User: The target is protein FAM72 from Fungi incertae sedis: MHHHFRSKTVCKLNCAHCDNSVCARGMKAMLLADTRIELYSTDVPPFSVQLVGEDYMTQNCQCKIRDVACLTCGNVLGYHITQPCQQCMEACNNGHLWMFHTEAVTSEERLDPEGMFVWWFL

The starting minibinder is: DFEEFIKKLKEKLDEDEKELFDEMYERVKKAAEKKGLSEEEIEERIIESAKNWVYVIPERKRKKLKEKLGQ

Model: Every structure and binding outcome discussed here is computed, not measured.

User: Suppose someone swapped R27K and E39K into the binder. R27 rests on target C18 and hydrogen-bonds to the backbone of C18 and D19, while E39 has no lasting contact. Would that be an upgrade for binding?

Model: No, the prediction is more of a wash. K27, in helix 2, keeps the contact with target C18 but loses the hydrogen bonds, which suggests they are dispensable here. The starting design remains the template, the best so far and the base for new swaps.

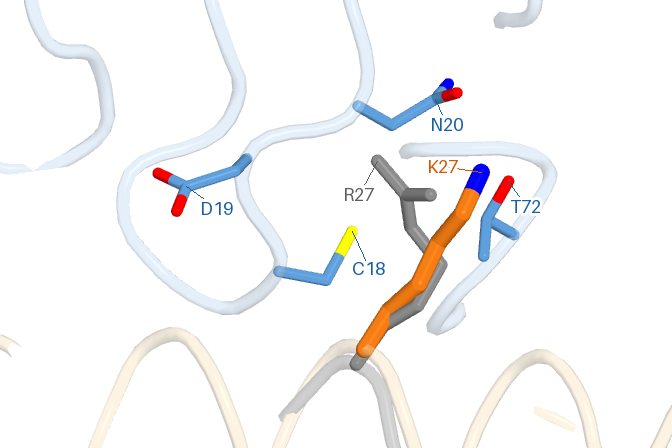
R27K beside target C18, D19, N20 and T72, with the old side chain gray, the new one orange and target residues blue. These views use one predicted model apiece and draw its polar contacts as dashes; only those that persist from model to model count as bonds in the text.

User: In binder helix 3, S49 hydrogen-bonds to target N75 and the C73 backbone, and N52 meets target G74 and bonds to N75. With S49W and N52G, is binding tightened or loosened?

Model: Greatly loosened, by the look of the prediction. No reliable bound arrangement emerges. Tryptophan may be too bulky for serine's spot, and glycine may weaken the helix.

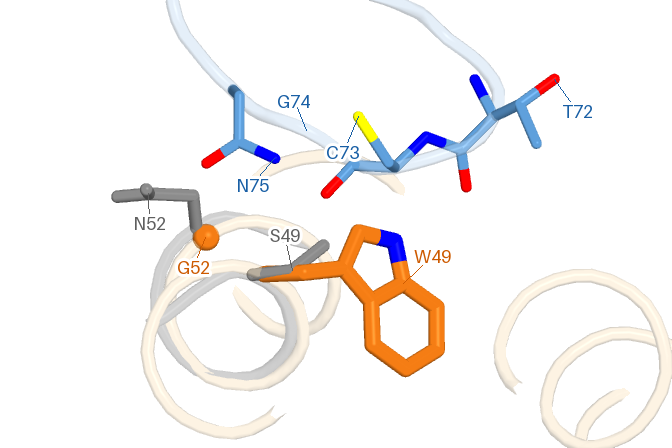
S49W and N52G laid onto the template's pose, near target T72, C73, G74 and N75.

User: Are E48Q and Y55L something I'd regret ordering? Binder E48 has no regular partner, and Y55 just grazes target Q50.

Model: No, predicted binding improves, and this variant becomes the template. Q48 brushes target N75, and L55 still grazes target Q50. Such faint contacts don't explain the gain or single out either swap.

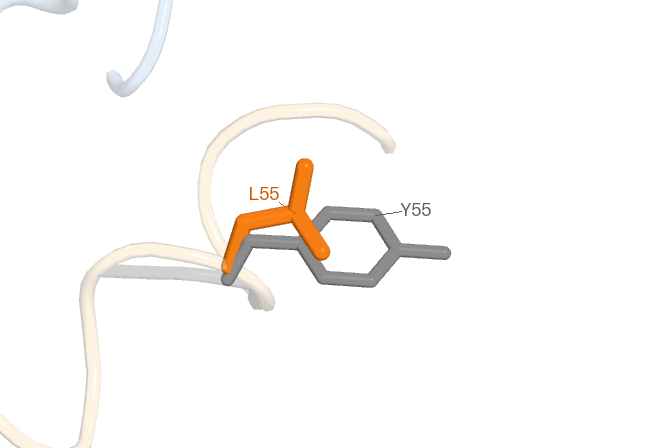
Y55L, with no target residue near enough to be drawn.

User: Suppose someone swapped in R27Y, R60T and K63V. R27 holds target C18 and D19, while R60 and K63 lean on target L71, R60 also bonding to its backbone. An upgrade?

Model: No, a large predicted downgrade. Y27 shifts to target T72, which binder E23 stops touching. T60 keeps only the hydrogen bond, and V63 stays on target L71. Lost packing at both sites may be responsible.

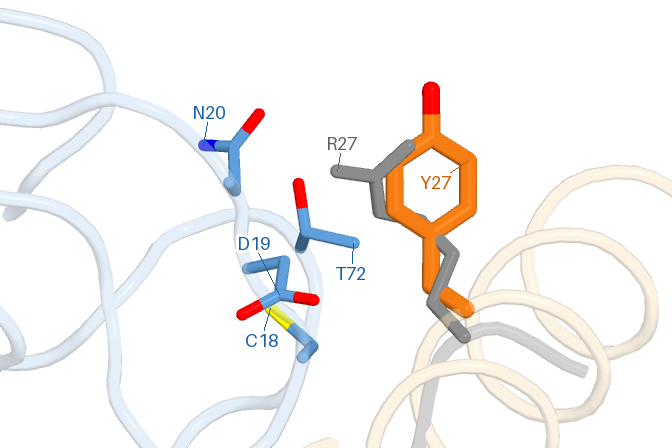
R27Y with target C18, D19, N20 and T72.

User: Binder K8, in helix 1, makes no steady contact, and W53, in helix 3, lies against target C73. With K8R and W53L, is binding tightened or loosened?

Model: Tightened, as modelled, and both swaps join the template. L53 still covers target C73, binder N52 gains packing against target N75, and R8 remains uninvolved. The smaller leucine may let the helix settle better, though its effect isn't isolated.

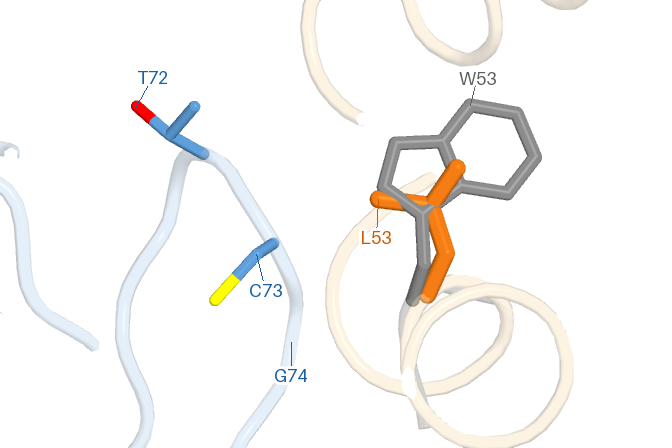
W53L with target T72, C73 and G74.

User: Would I regret ordering K34Y and K35Q? In helix 2, K34 forms a salt bridge with target D19, and K35 hydrogen-bonds to the target A16 backbone.

Model: Probably; predicted binding gets much worse. Q35 preserves the backbone bond and binder V28 reaches target C18, but Y34 finds no partner. Removing the positive charge beside target D19 is the likeliest cost.

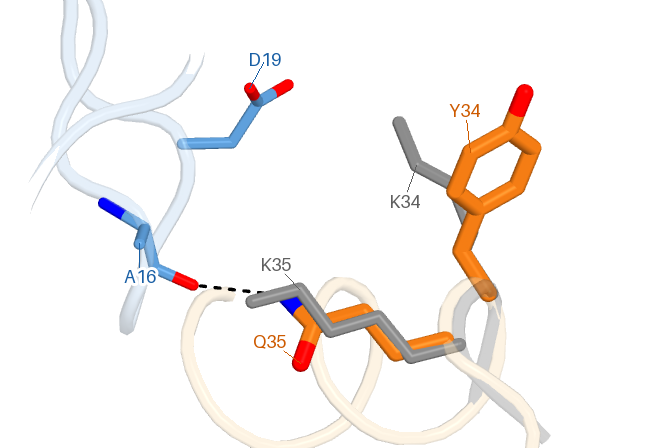
K34Y and K35Q with target A16 and D19.

User: Suppose someone swapped in A31F and L55I. A31 sits against target C18, and L55 skims target Q50, V52 and G74. Would that be an upgrade?

Model: No, a steep computed downgrade. F31 spreads over target A16, C18 and D19, I55 meets target V52, and binder V28 reaches target C18. However, binder K34 loses its salt bridge and E23 leaves target T72. The ring may gain its contacts by displacing more useful ones.

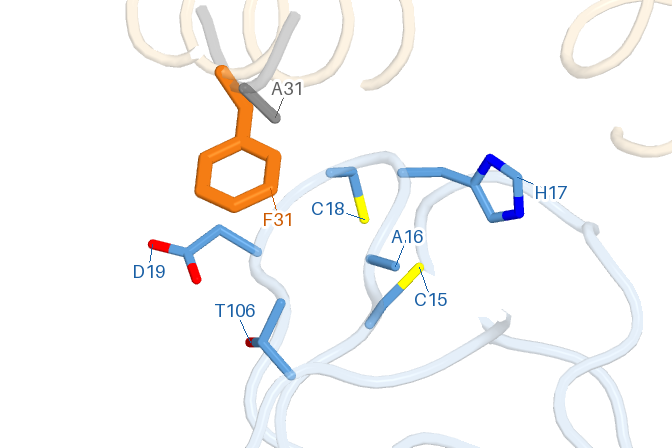
A31F with target A16, H17, C18 and D19.

User: Binder E23 touches target T72, and A31 touches target C18. With E23Q and A31S, is binding tightened or loosened?

Model: Loosened considerably, the prediction says. Q23 lets go of target T72, while S31 stays on target C18 and adds a hydrogen bond to D19. The lost contact may matter, or that bond may not repay the cost of stripping water from serine.

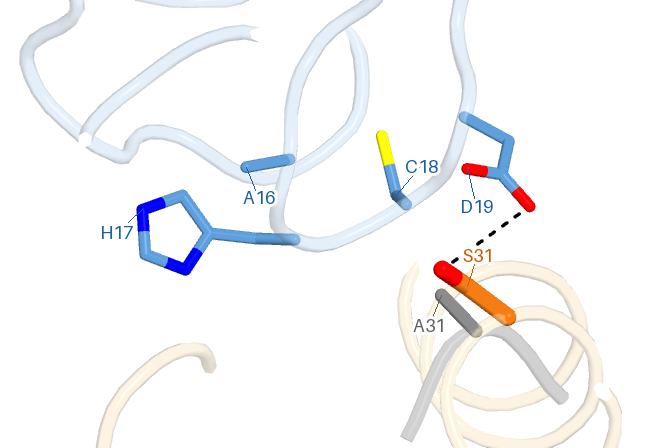
A31S with target A16, H17, C18 and D19.

User: Is A31S with V56E something I'd regret ordering? A31 rests on target C18, and V56, in helix 3, on target L71 and G74.

Model: Probably; binding is expected to be far worse. The binder has no dependable placement, so new contacts can't be read. A charge may be unwelcome where valine covered a nonpolar patch, though serine could contribute too.

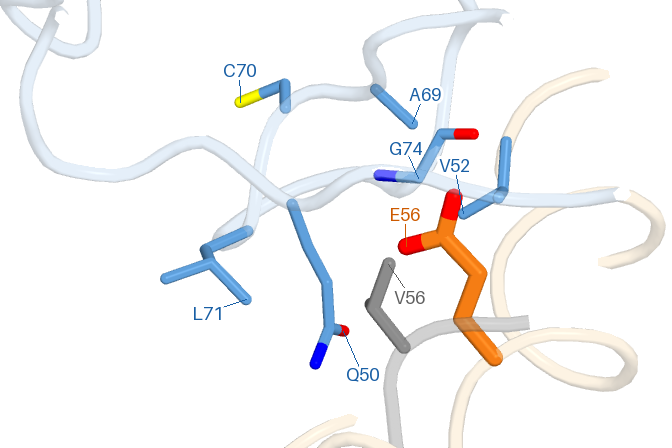
V56E with target Q50, V52, L71 and G74.

User: Suppose V56E came with L53I instead, changing the residue on target C73 along with the one on target L71 and G74. An upgrade?

Model: No, a major downgrade in the prediction. I53 stays on target C73, but E56 turns to target V52 and hydrogen-bonds to Q50. Binder E59 also leaves target L71. Despite some new packing elsewhere, uncovering that leucine seems costly, and V56E is common to both of these poor variants.

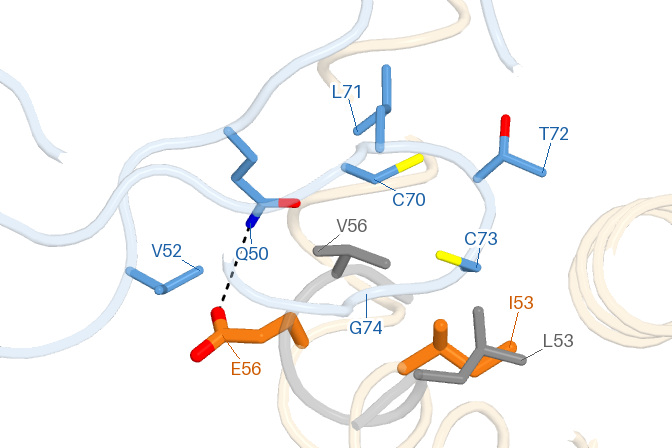
V56E and L53I with target Q50, V52, L71, C73 and G74.

User: Binder L55 skims target Q50, V52 and G74, and R60 lies along target L71, bonding to its backbone. Do L55F and R60N tighten or loosen binding?

Model: They loosen it, going by the prediction. F55 only brushes target Q50 and V52, and N60 keeps both kinds of contact with target L71. The contacts change too little to explain the decline.

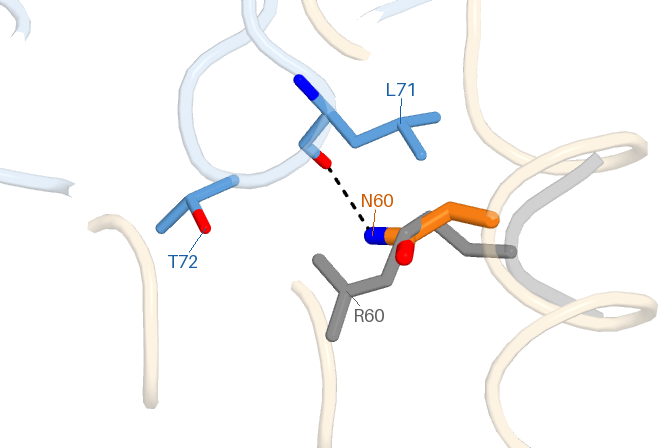
R60N with target L71 and T72.

User: Would I regret ordering E59K and K63L? E59 presses against target Q50 and L71, which K63 only just reaches at L71.

Model: Not really; predicted binding is about unchanged, and the template stays. Both new side chains keep the old contacts. Position 59 may rely more on its side chain's carbon stretch than on its charge.

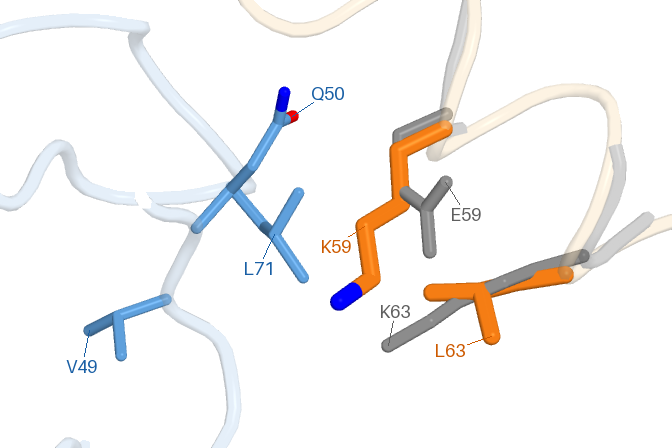
E59K and K63L with target V49, Q50 and L71.

User: Suppose someone swapped in A31F and N52Q. A31 meets target C18, while N52 lies on target G74 and N75, hydrogen-bonding to the latter. An upgrade?

Model: No, a large modelled downgrade. Q52 keeps the packing without the bond. F31 again covers target A16, C18 and D19, while binder K34 loses its salt bridge and K35 its backbone bond. The repeat points to crowding by phenylalanine.

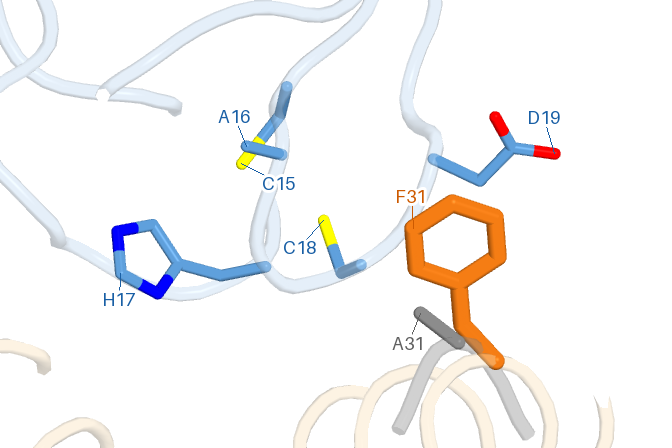
A31F with target C15, A16, H17, C18 and D19.

User: With A31R and L55I, replacing the alanine on target C18 and the leucine skimming target Q50, V52 and G74, is binding tightened or loosened?

Model: Sharply loosened, as computed. R31 bonds to the target A16 backbone, touches H17 and forms a salt bridge with D19, while I55 meets target V52. Binder K35 loses its own bond to target A16. Arginine may be competing with a neighbour while giving up alanine's close fit.

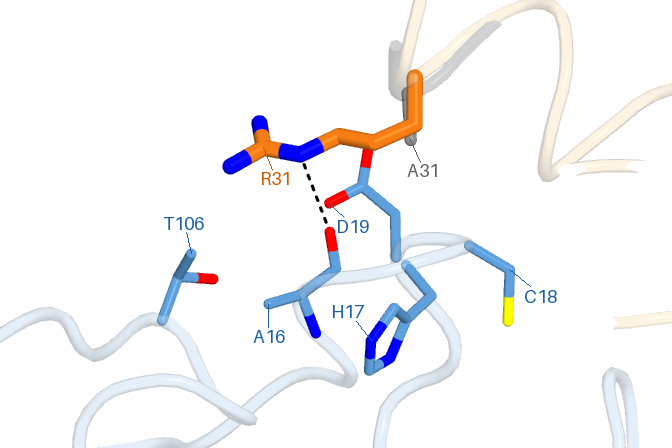
A31R with target A16, H17, C18, D19 and T106.

User: Are R27W and V56W something I'd regret ordering? R27 holds target C18 and D19, and V56 covers target L71 and G74.

Model: Probably; expected binding falls a long way. No trustworthy complex emerges. The large rings may keep the helices from seating, but neither can be blamed alone.

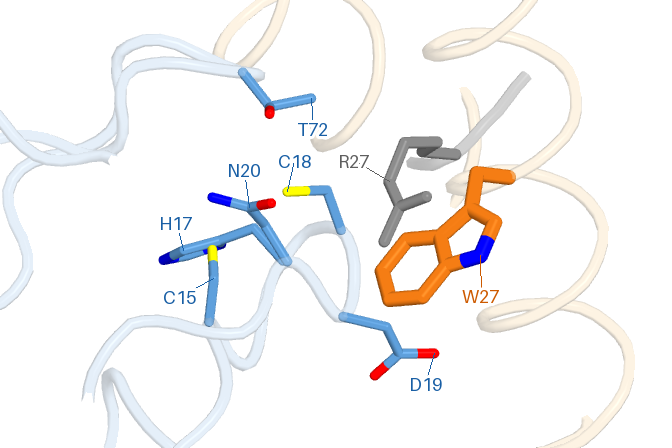
R27W laid onto the template's pose, near target C18, D19, N20 and T72.

User: Suppose someone swapped in R27K, N52K and V54L. R27 engages target C18 and D19, N52 engages target G74 and N75, and V54 has no steady partner. An upgrade?

Model: No, a severe predicted downgrade. K27 touches target C18 without the backbone bonds, K52 retains asparagine's contacts, and L54 makes none. R27K was tolerated earlier, so suspicion falls on the other swaps or the combination, though the contacts don't settle it.

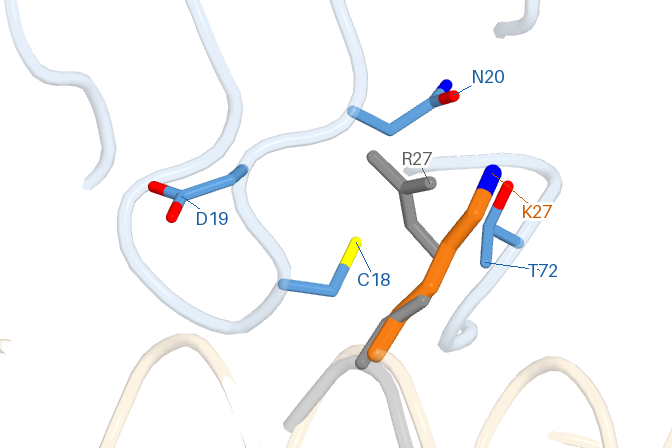
R27K with target C18, D19, N20 and T72.

User: Binder N52 lies on target G74 and N75, bonding to N75; K63 grazes target L71; and K68 has no lasting contact. With N52A, K63I and K68R, is binding tightened or loosened?

Model: Tightened, according to the prediction, and all three enter the template. A52 keeps the packing without the hydrogen bond, I63 still grazes target L71, and R68 stays free. Binder V28 now meets target C18, and L55 settles on target V52. Small, helix-friendly alanine may allow a closer fit, although the credit can't be divided.

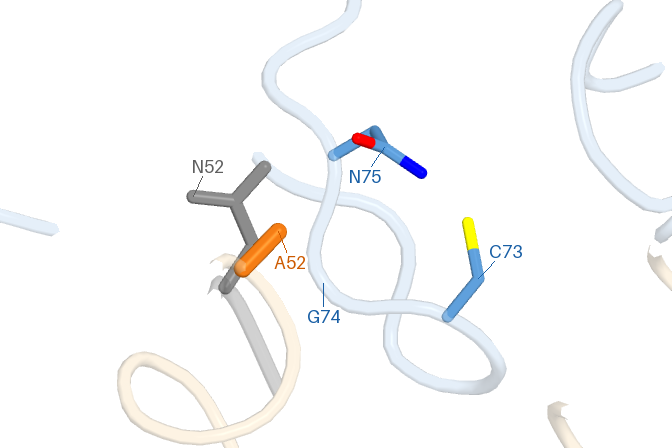
N52A with target C73, G74 and N75.

User: Would I regret ordering E23F and V56A? E23 touches target T72, and V56 now covers target Q50, L71 and G74.

Model: Probably; modelled binding gets much worse. F23 stays on target T72, but A56 merely brushes target Q50, and binder V28 leaves target C18. Alanine seems too short to fill valine's place.

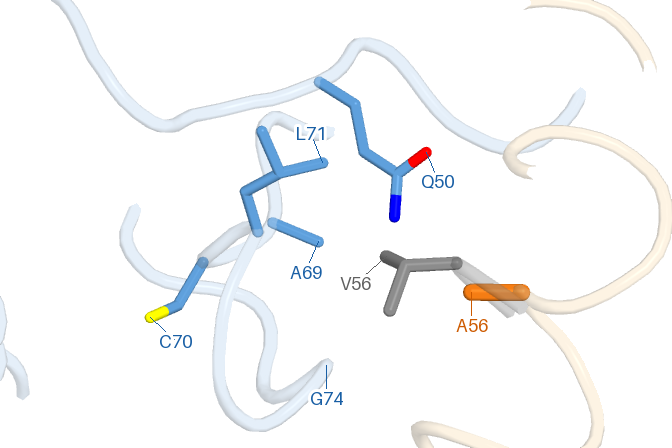
V56A with target Q50, A69, C70, L71 and G74.

User: Which design comes out best overall?

Model: The template carrying K8R, E48Q, N52A, W53L, Y55L, K63I and K68R, which has a confidently modelled interface and is predicted to bind far better than the start: DFEEFIKRLKEKLDEDEKELFDEMYERVKKAAEKKGLSEEEIEERIIQSAKALVLVIPERKRIKLKERLGQ

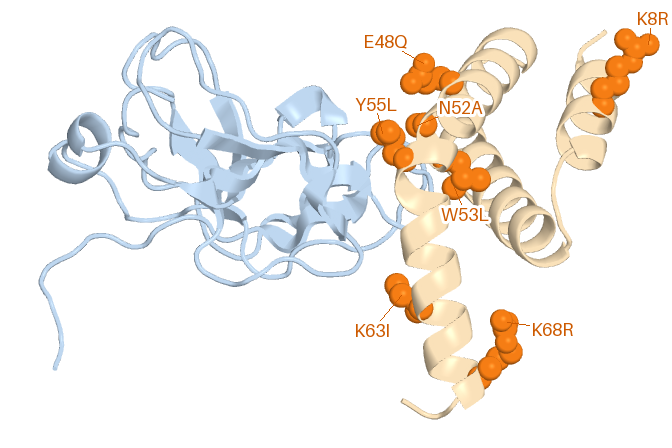
The whole final complex, with the target pale blue, the binder pale orange and side chains that differ from the start as orange spheres.

User: What does this target want from a binder?

Model: The predictions favor two helices fitted closely against the target loops at A16 to D19 and L71 to N75. On binder helix 2, they favor a small A31 against target C18, supported by R27 and V28, with a positive K34 beside target D19 and K35 donating a hydrogen bond to the target A16 backbone. Binder E23 and M24 cover target T72 and C73.

On helix 3, they favor a small polar S49 bonding to target N75, a compact A52, leucines at 53 and 55 against target C73 and V52, and a medium-sized nonpolar V56 over target Q50, L71 and G74. Long side chains at binder 59 and 60 flank target L71, with R60 bonding to its backbone.

They disfavor variants that enlarge binder position 31, remove the charge at 34, put bulky rings at 27 or 49, or make 56 charged, huge or tiny. Those swaps all came with others, so each warning is an inference.